Mutating a minibinder against a clostridial acetyltransferase

A phenylalanine on a strand near the N-terminus of this Clostridia acetyltransferase is the landmark of the binding site, where both a strand and a helix of the 79-residue starting minibinder meet it. Nothing here has been assayed: the structures and all effects on binding are a model's predictions.

Target: MVLTPPVYFDHGDRISFGKHFYANTDLTILDENYVTFGDNVFLAPHVSIYTAGHPIDKDVRNLELEYAKAVTIGDNVWIGGNVVINPGVTIGSDVVIDSGSVVVKDIPSHVVAGGNPCHVIRQITDKDKNNWHTQLKEYEDDIEK

Starting binder: MMKIDLKIKPLRDEKGRRVIRLEFDVELPDGKKKEAAFEVEVGKDEDEEDVLNKYLKKAMREIYENRGEKNILMSFKQQ

Predicted starting complex, target first:
């Protein structure tokens, strides 16, 4: 587990981390409800996860009411820098979220997603696997020289 | 919201037993600063990361519940 300082938690005890968790600096979690990470989750700098929100109706909101909805993130997820994840979102497994995205609804497994609002850009496929295994081979050949 | 500097230190005690030390420097919303440290023994057949994940949550609960205290030093016992 790597939590690059500083981190910003409301409670800190409502956060469950998987194996091989990595977060770069300024991770911010409003854990009014539970935040659950699977295994091999990598967070770039300045990722924010919000489980709390206010009613959209102004008259209800002006009663100073809040709601809290859990956030769940699966296994093998890479979240880009300056990503915001809103209350009640579920992100699947094998997902890449592009930097600067605002995730307002669930993201399925095996995709690259991005934008504000965040949406599926494309599927992750064997083409990606083949491309990156070729680059891995080149890297391994370089360091053995 | 608490601003937290966390250091995770895998150690060995005098008998060679695995220990994880968690060191926190915490800045509270009012600007007051607190220090907390926790130690947990890792059982012979236990995975260090599993123990860390379990006791990090417990450590954060202690810090939050005792945020009015100046300093916190605790040891967690394996059960």
């Amino acid at each position: 587990m790597v939590l690059t300082p500083p981190v910003y938690f409301d409670h800190g005890d409502r956060i469950s981390f998987g194996k091989h968790f990595y977060a770069n600096t300024d991770l911010t979690i409003l854990d009014e409800n539970y935040v659950t990470f699977g295994d091999n989750v990598f967070l770039a700098p300045h990722v924010s996860i919000y489980t709390a929100g206010h009613p959209i109706d102004k008259d209800v909101r002006n009663l100073e009411l809040e709601y809290a909805k859990a956030v769940t993130i699966g296994d093998n997820v890479w979240i880009g820098g300056n990503v915001v994840i809103n209350p009640g979102v579920t992100i699947g497994s094998d997902v890449v979220i592009d930097s600067g995205s605002v995730v307002v609804k669930d993201i399925p497994s095996h995709v690259v997603a991005g934008g504000n609002p965040c949406h599926v850009i494309r599927q992750i496929t064997d083409k990606d696997k083949n491309n990156w295994h070729t680059q891995l081979k080149e890297y391994e050949d370089d360091i053995e020289k | 919201m608490m601003k937290i500097d966390l250091k995770i230190k895998p150690l060995r005690d005098e008998k060679g037993r695995r220990v994880i030390r968690l060191e926190f420097d915490v800045e509270l919303p009012d600007g007051k600063k607190k220090e907390a440290a926790f130690e947990v023994e890792v059982g012979k057949d236990e995975d260090e990361e599993d123990v860390l994940n379990k006791y990090l949550k417990k450590a954060m609960r202690e810090i939050y519940e005792n945020r009015g205290e100046k300093n916190i030093l605790m040891s967690f016992k394996q059960q």

That phenylalanine is the target's Phe9. The binder's first strand forms backbone hydrogen bonds with it and with target Val7, while the binder's helix lies along the target's loop from Asp10 to His20. Each variant is compared with the parent sequence, meaning the best design up to that point.

The first variant is E41T+N53I. Binder Glu41, on the third strand, has no steady target contact, while Asn53, on the helix, rests against target Phe17 and hydrogen bonds to its backbone. This variant is predicted to be a stronger binder than the parent, and becomes the parent sequence. Thr41 stays clear of the target, and Ile53 gives up the hydrogen bond to lie against target Gly18 and Lys19. Covering that loop with a nonpolar side chain may be worth more than the bond, though the two mutations are not separated.

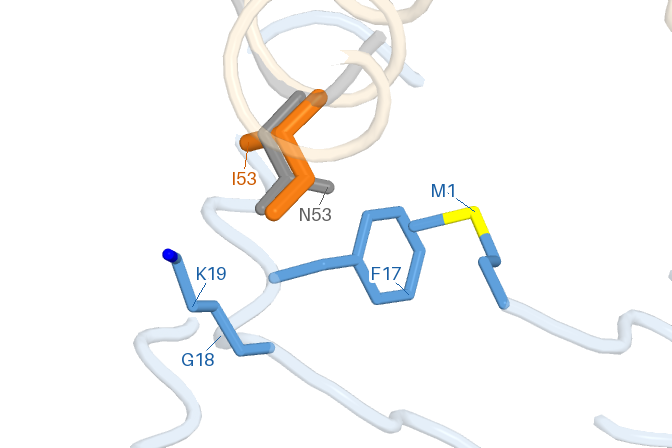
N53I beside target Met1, Phe17, Gly18 and Lys19, with the old side chain gray, the new one orange and the target's residues blue. Here and below, any dashes link polar atoms that lie close in one sampled model; the text goes by what most predictions agree on, which may be fewer bonds.

Q78N shortens a residue in the binder's C-terminal loop that has no lasting contact with the target. In the model, this variant binds about as strongly as the parent, which is retained. Asn78 makes no steady contact either, as might be expected of a conservative swap away from the interface.

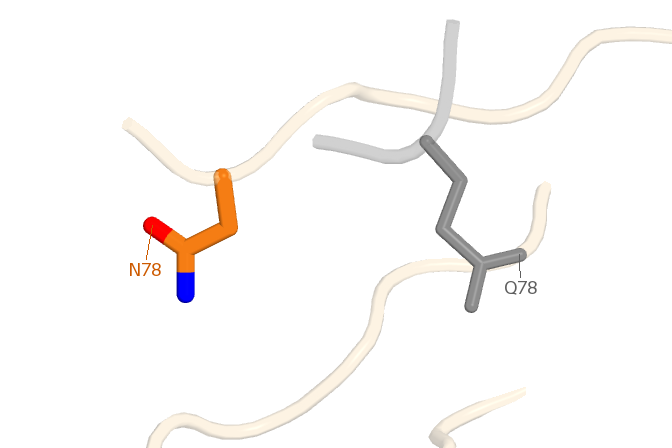
Q78N, with the old binder laid onto the new pose and no target residue close enough to draw.

M1Y+L6W puts aromatic rings at the binder's N-terminus and on its first strand. Binder Met1 nestles among target Tyr8, Phe9, Thr28 and Leu30, whereas Leu6 only grazes target Leu3 and Pro5. With these mutations, the binder is expected to bind much less strongly, and the parent stays. Tyr1 keeps target Tyr8 and Leu30 and reaches Asp10, but loses Phe9 and Thr28. Trp6 leans on target Leu3, binder Asp5 shifts from target Pro5 to Pro6, and binder Ile53 leaves target Gly18. A rigid ring may fit poorly where flexible methionine sits, although the tryptophan could also be displacing the strand.

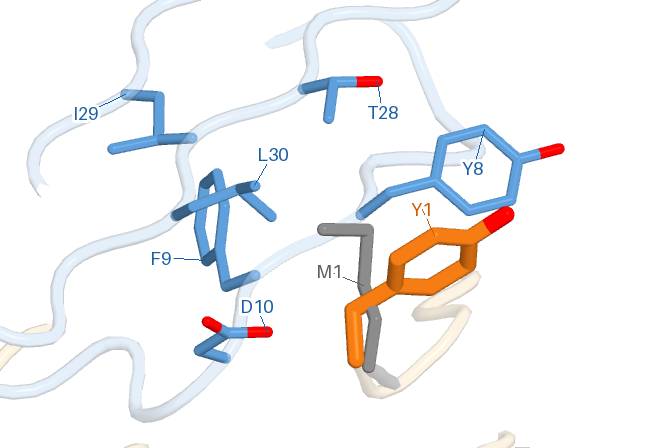
M1Y among target Tyr8, Phe9, Asp10, Thr28, Ile29 and Leu30.

E49M+R61L replaces two charged residues on the binder's helix. Glu49 hydrogen bonds to the backbone of target Met1 and His20 and lies against Lys19, while Arg61 forms a salt bridge with target Asp13. The predicted change in binding is a large decrease, so neither mutation is kept. The model cannot place this variant with confidence, leaving no new contacts to read. Neither nonpolar replacement can supply the old polar interactions, and either loss could be responsible.

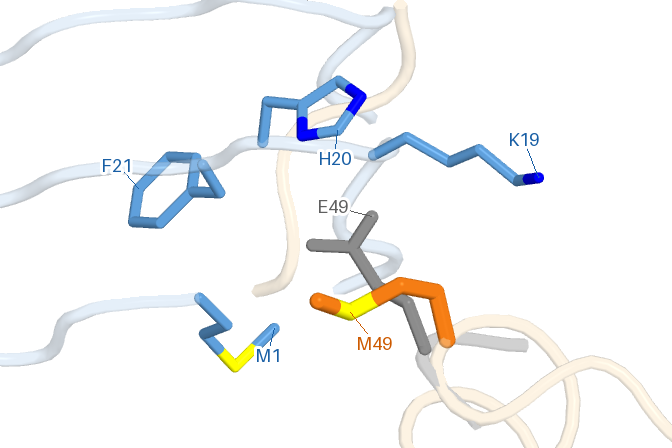
E49M near target Met1, Lys19, His20 and Phe21, with the variant laid onto the parent's pose.

M60L alters a binder helix residue that covers target Phe9, Gly12 and Asp13. The M60L variant is predicted to be little different from the parent in binding, and the parent stands. Leu60 still covers target Phe9 and Gly12 but no longer reaches Asp13. This suggests that nonpolar cover over the ring and the glycine is the useful part of the contact.

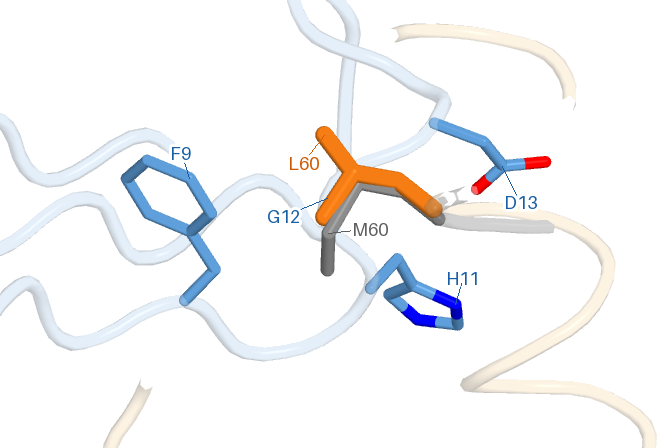
M60L with target Phe9, His11, Gly12 and Asp13.

K3A trims a lysine on the binder's first strand that lies across target Pro6 and Tyr8. This binder is computed to bind more weakly than the parent and is set aside. Ala3 still touches target Tyr8 but falls short of Pro6. Lysine's long aliphatic stem can pack against rings, and a methyl group probably replaces too little of it.

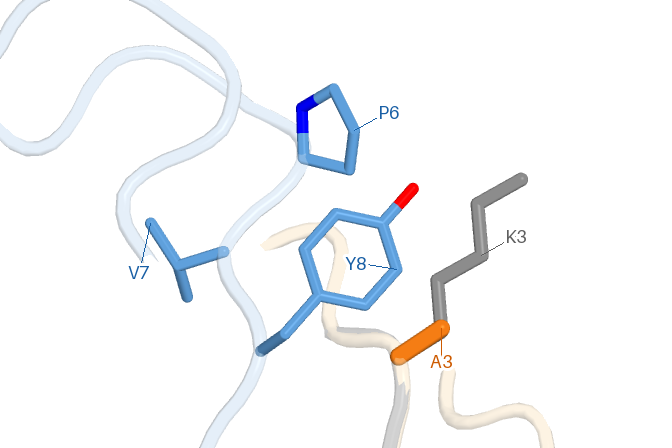
K3A next to target Pro6, Val7 and Tyr8.

M2R changes the neighboring binder residue, whose backbone hydrogen bonds to target Phe9. Given this mutation, the binder is predicted to hold the target less strongly, so Met2 remains. Arg2 keeps the backbone pairing and adds a hydrogen bond to the backbone of target Asp10, while binder Ile53 loses touch with target Gly18. The contacts do not clearly explain the result, but an extra hydrogen bond is evidently no guarantee of a gain.

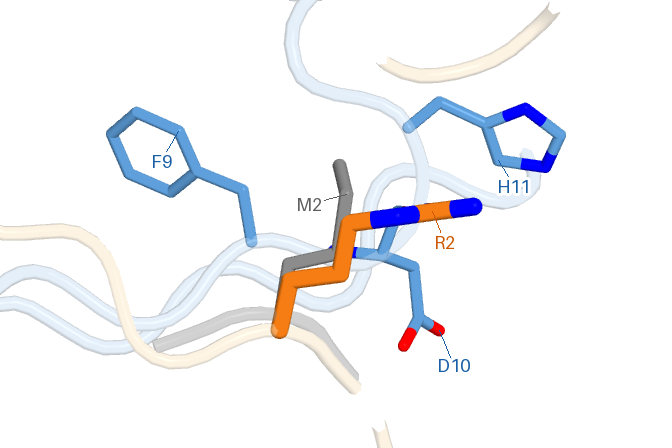
M2R alongside target Phe9, Asp10 and His11.

M2V+I53N changes binder Met2, paired with target Phe9, and returns binder Ile53, which rests on target Gly18 and Lys19, to asparagine. Modelled binding falls sharply, and the parent is unchanged. No reliable pose emerges. The reversion may undo the earlier gain, but the starting design forms an interface with Asn53, so Val2 is also suspect.

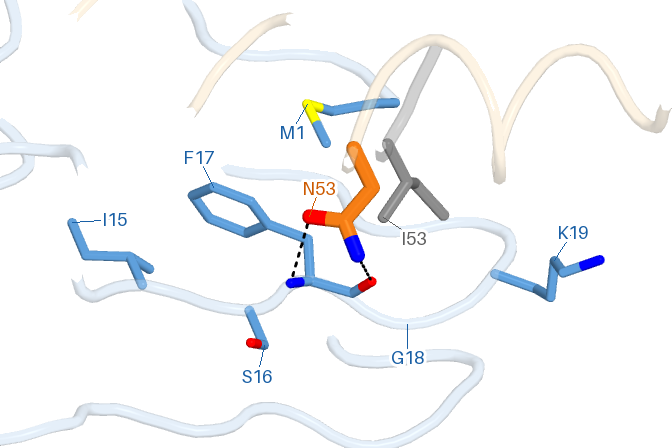
I53N with target Met1, Ile15, Ser16, Phe17, Gly18 and Lys19.

K3H puts an imidazole ring in place of the binder lysine that spans target Pro6 and Tyr8. The K3H variant is predicted to be a much weaker binder than the parent and is dropped. His3 touches both of the same target residues, and binder Ile53 again comes away from target Gly18. The contacts hardly account for so large a loss. Taken with K3A, the result suggests that lysine's length, flexibility or positive charge matters beyond simply touching the two rings.

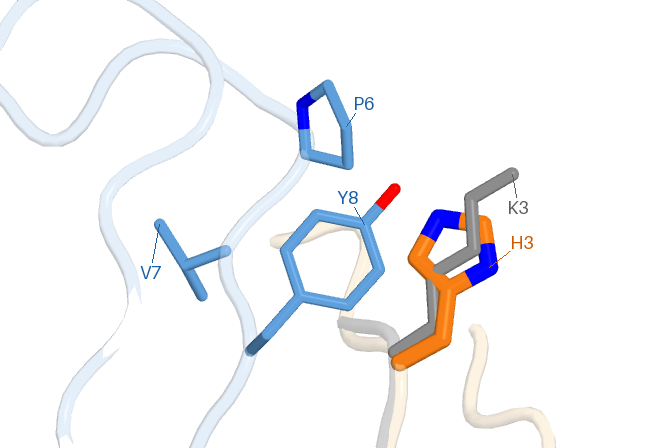
K3H beside target Pro6, Val7 and Tyr8.

I8V+M60R shortens binder Ile8, a first-strand residue resting on target Met1, and puts a charge in place of binder Met60, over target Phe9, Gly12 and Asp13. In the prediction, this variant binds far more weakly than the parent, which carries on. Its position on the target is uncertain. Arginine might seem a partner for target Asp13, but its charge could end up buried against Phe9. The smaller Val8 may contribute to the loss as well.

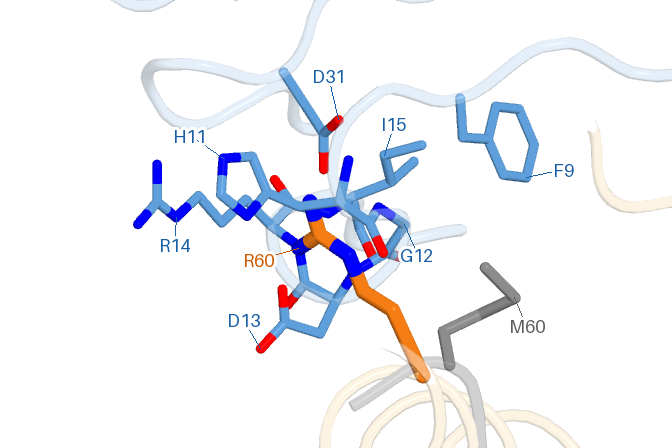
M60R near target Phe9, His11, Gly12, Asp13, Arg14, Ile15 and Asp31, with the variant laid onto the parent's pose.

I53W+R61N changes two binder helix residues, Ile53 against target Gly18 and Lys19, and Arg61 in its salt bridge with target Asp13. So mutated, the binder is expected to bind much less strongly, and it does not replace the parent. Trp53 contacts target Phe17 and Phe21 and hydrogen bonds to the backbone of Gly18. Asn61 keeps only a neutral hydrogen bond and packing with target Asp13, and binder Leu56 loses target Met1. The bulky indole may push the helix out of place, the missing charge pair may be costly, or both.

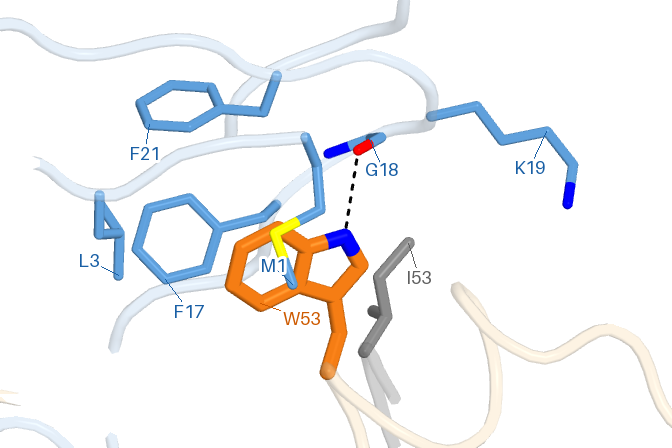
I53W among target Met1, Leu3, Phe17, Gly18, Lys19 and Phe21.

M60E, on its own, puts an acid in place of the binder methionine covering target Phe9, Gly12 and Asp13. The computed effect on binding is a large decrease, and Met60 stays. The model finds no dependable arrangement for the complex. A carboxylate here would probably be shielded from water by target Phe9 and repelled by Asp13. Since leucine is tolerated, the position appears to need a nonpolar side chain.

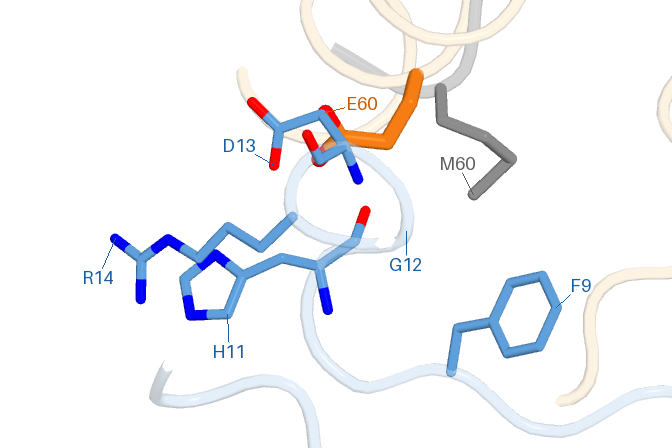
M60E near target Phe9, His11, Gly12, Asp13 and Arg14, with the variant laid onto the parent's pose.

I8T+L52F changes binder Ile8 on the strand and Leu52 on the helix, both of which press on target Met1. This variant is predicted to be a weaker binder than the parent and is not carried forward. Thr8 has no steady target contact, while Phe52 still touches target Met1. Binder Ile53 loses target Gly18 and Lys19, and binder Lys57 loses its hydrogen bond to target Ser16. The larger ring may lift the helix, and threonine probably offers the methionine a poorer surface.

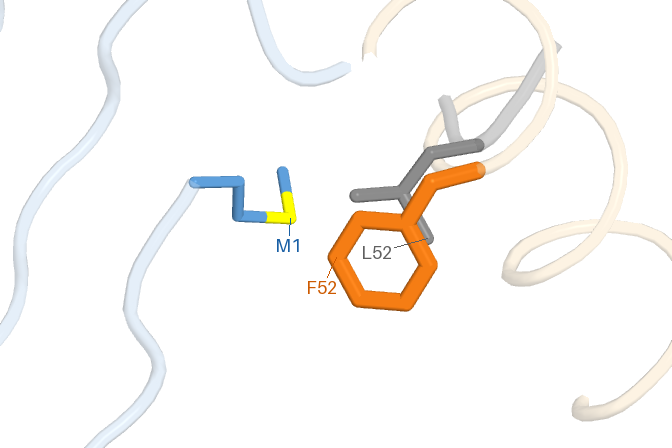
L52F against target Met1.

K34L replaces a lysine on the binder's third strand that makes no steady target contact. In the model, this binder binds more strongly than the parent, and it becomes the new parent sequence. Leu34 does not engage the target either, so its contacts offer no explanation. An indirect effect on the binder's own fold is possible.

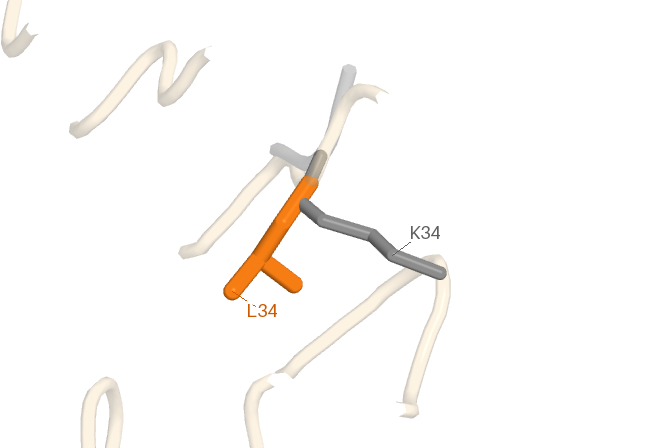
K34L, with no target residue close enough to draw.

M1I+M2F replaces both of the binder's N-terminal methionines. Met1 sits among target Tyr8, Phe9, Thr28 and Leu30, and Met2 pairs with target Phe9 and, in this parent, also touches His11. With these mutations, the binder is predicted to bind much less strongly, and the parent is kept. Ile1 loses target Thr28, while Phe2 keeps the backbone bond but loses target His11. Long, unbranched side chains may suit both spots better, though neither mutation is isolated.

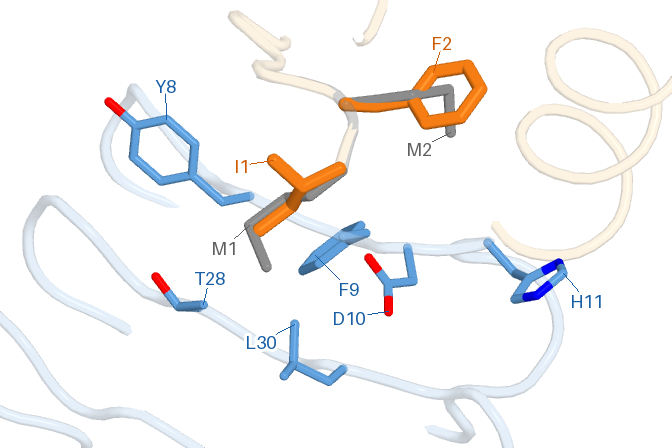
M1I+M2F with target Tyr8, Phe9, Asp10, His11, Thr28 and Leu30.

I4V+I8L makes two conservative changes on the binder's first strand. Ile4 pairs with the backbone of target Val7 and packs against Val7 and Phe9, while Ile8 rests on target Met1. Predicted binding decreases, so the parent stands. Val4 keeps its interactions with target Val7 but no longer reaches Phe9, and Leu8 only brushes target Met1. Either small loss of nonpolar packing could explain the result.

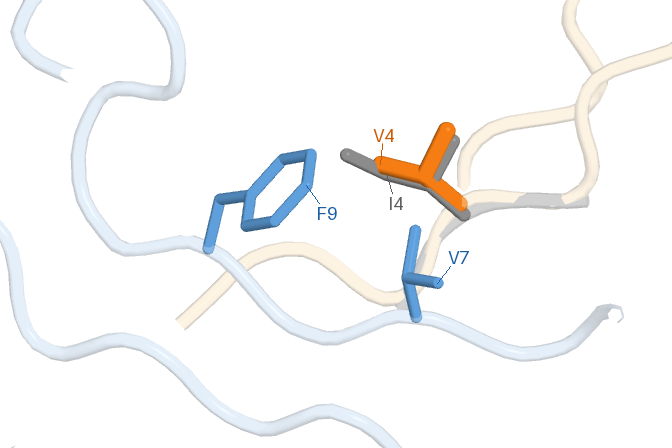
I4V beside target Val7 and Phe9.

The best design overall carries K34L+E41T+N53I. It has a confidently modelled interface and is predicted to bind far better than the starting binder.

Final binder: MMKIDLKIKPLRDEKGRRVIRLEFDVELPDGKKLEAAFEVTVGKDEDEEDVLIKYLKKAMREIYENRGEKNILMSFKQQ

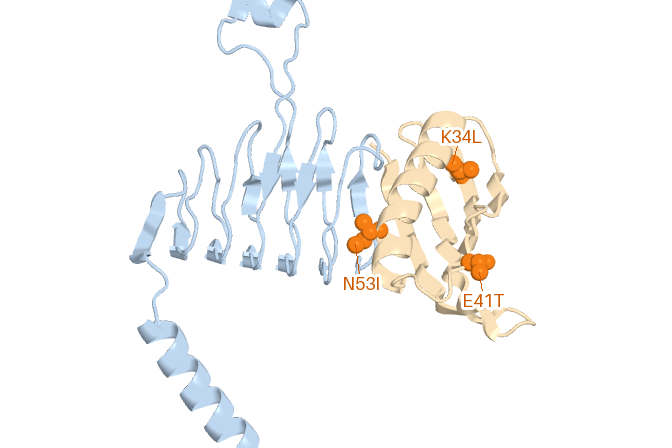
The whole final complex, with the target pale blue, the binder pale orange and the side chains that differ from the start as orange spheres.

On this target, the predictions favor a binder strand that pairs through positions 2 and 4 with target Phe9 and Val7, and nonpolar cover around Phe9 from binder Met1, Ile4 and a methionine or leucine at 60. Single mutations support that nonpolar residue at 60, lysine at 3 and methionine over arginine at 2. The other preferences rest on paired mutations or on contacts alone. Binder Ile8, Leu52 and Leu56 surround target Met1, and a medium-sized aliphatic residue at 53 suits the target loop from Phe17 to Lys19. Charges flank this packing, with binder Asp47, Glu49 and Asp50 near target Lys19, and binder Arg61 paired with target Asp13. Leu34 is favored despite lying outside the interface.

The predictions argue against a charge at binder position 60, alanine or histidine at 3, and, less certainly, aromatic rings at 1, 2, 52 or 53, smaller side chains at 4 and 8, and removing the charges at 49 and 61.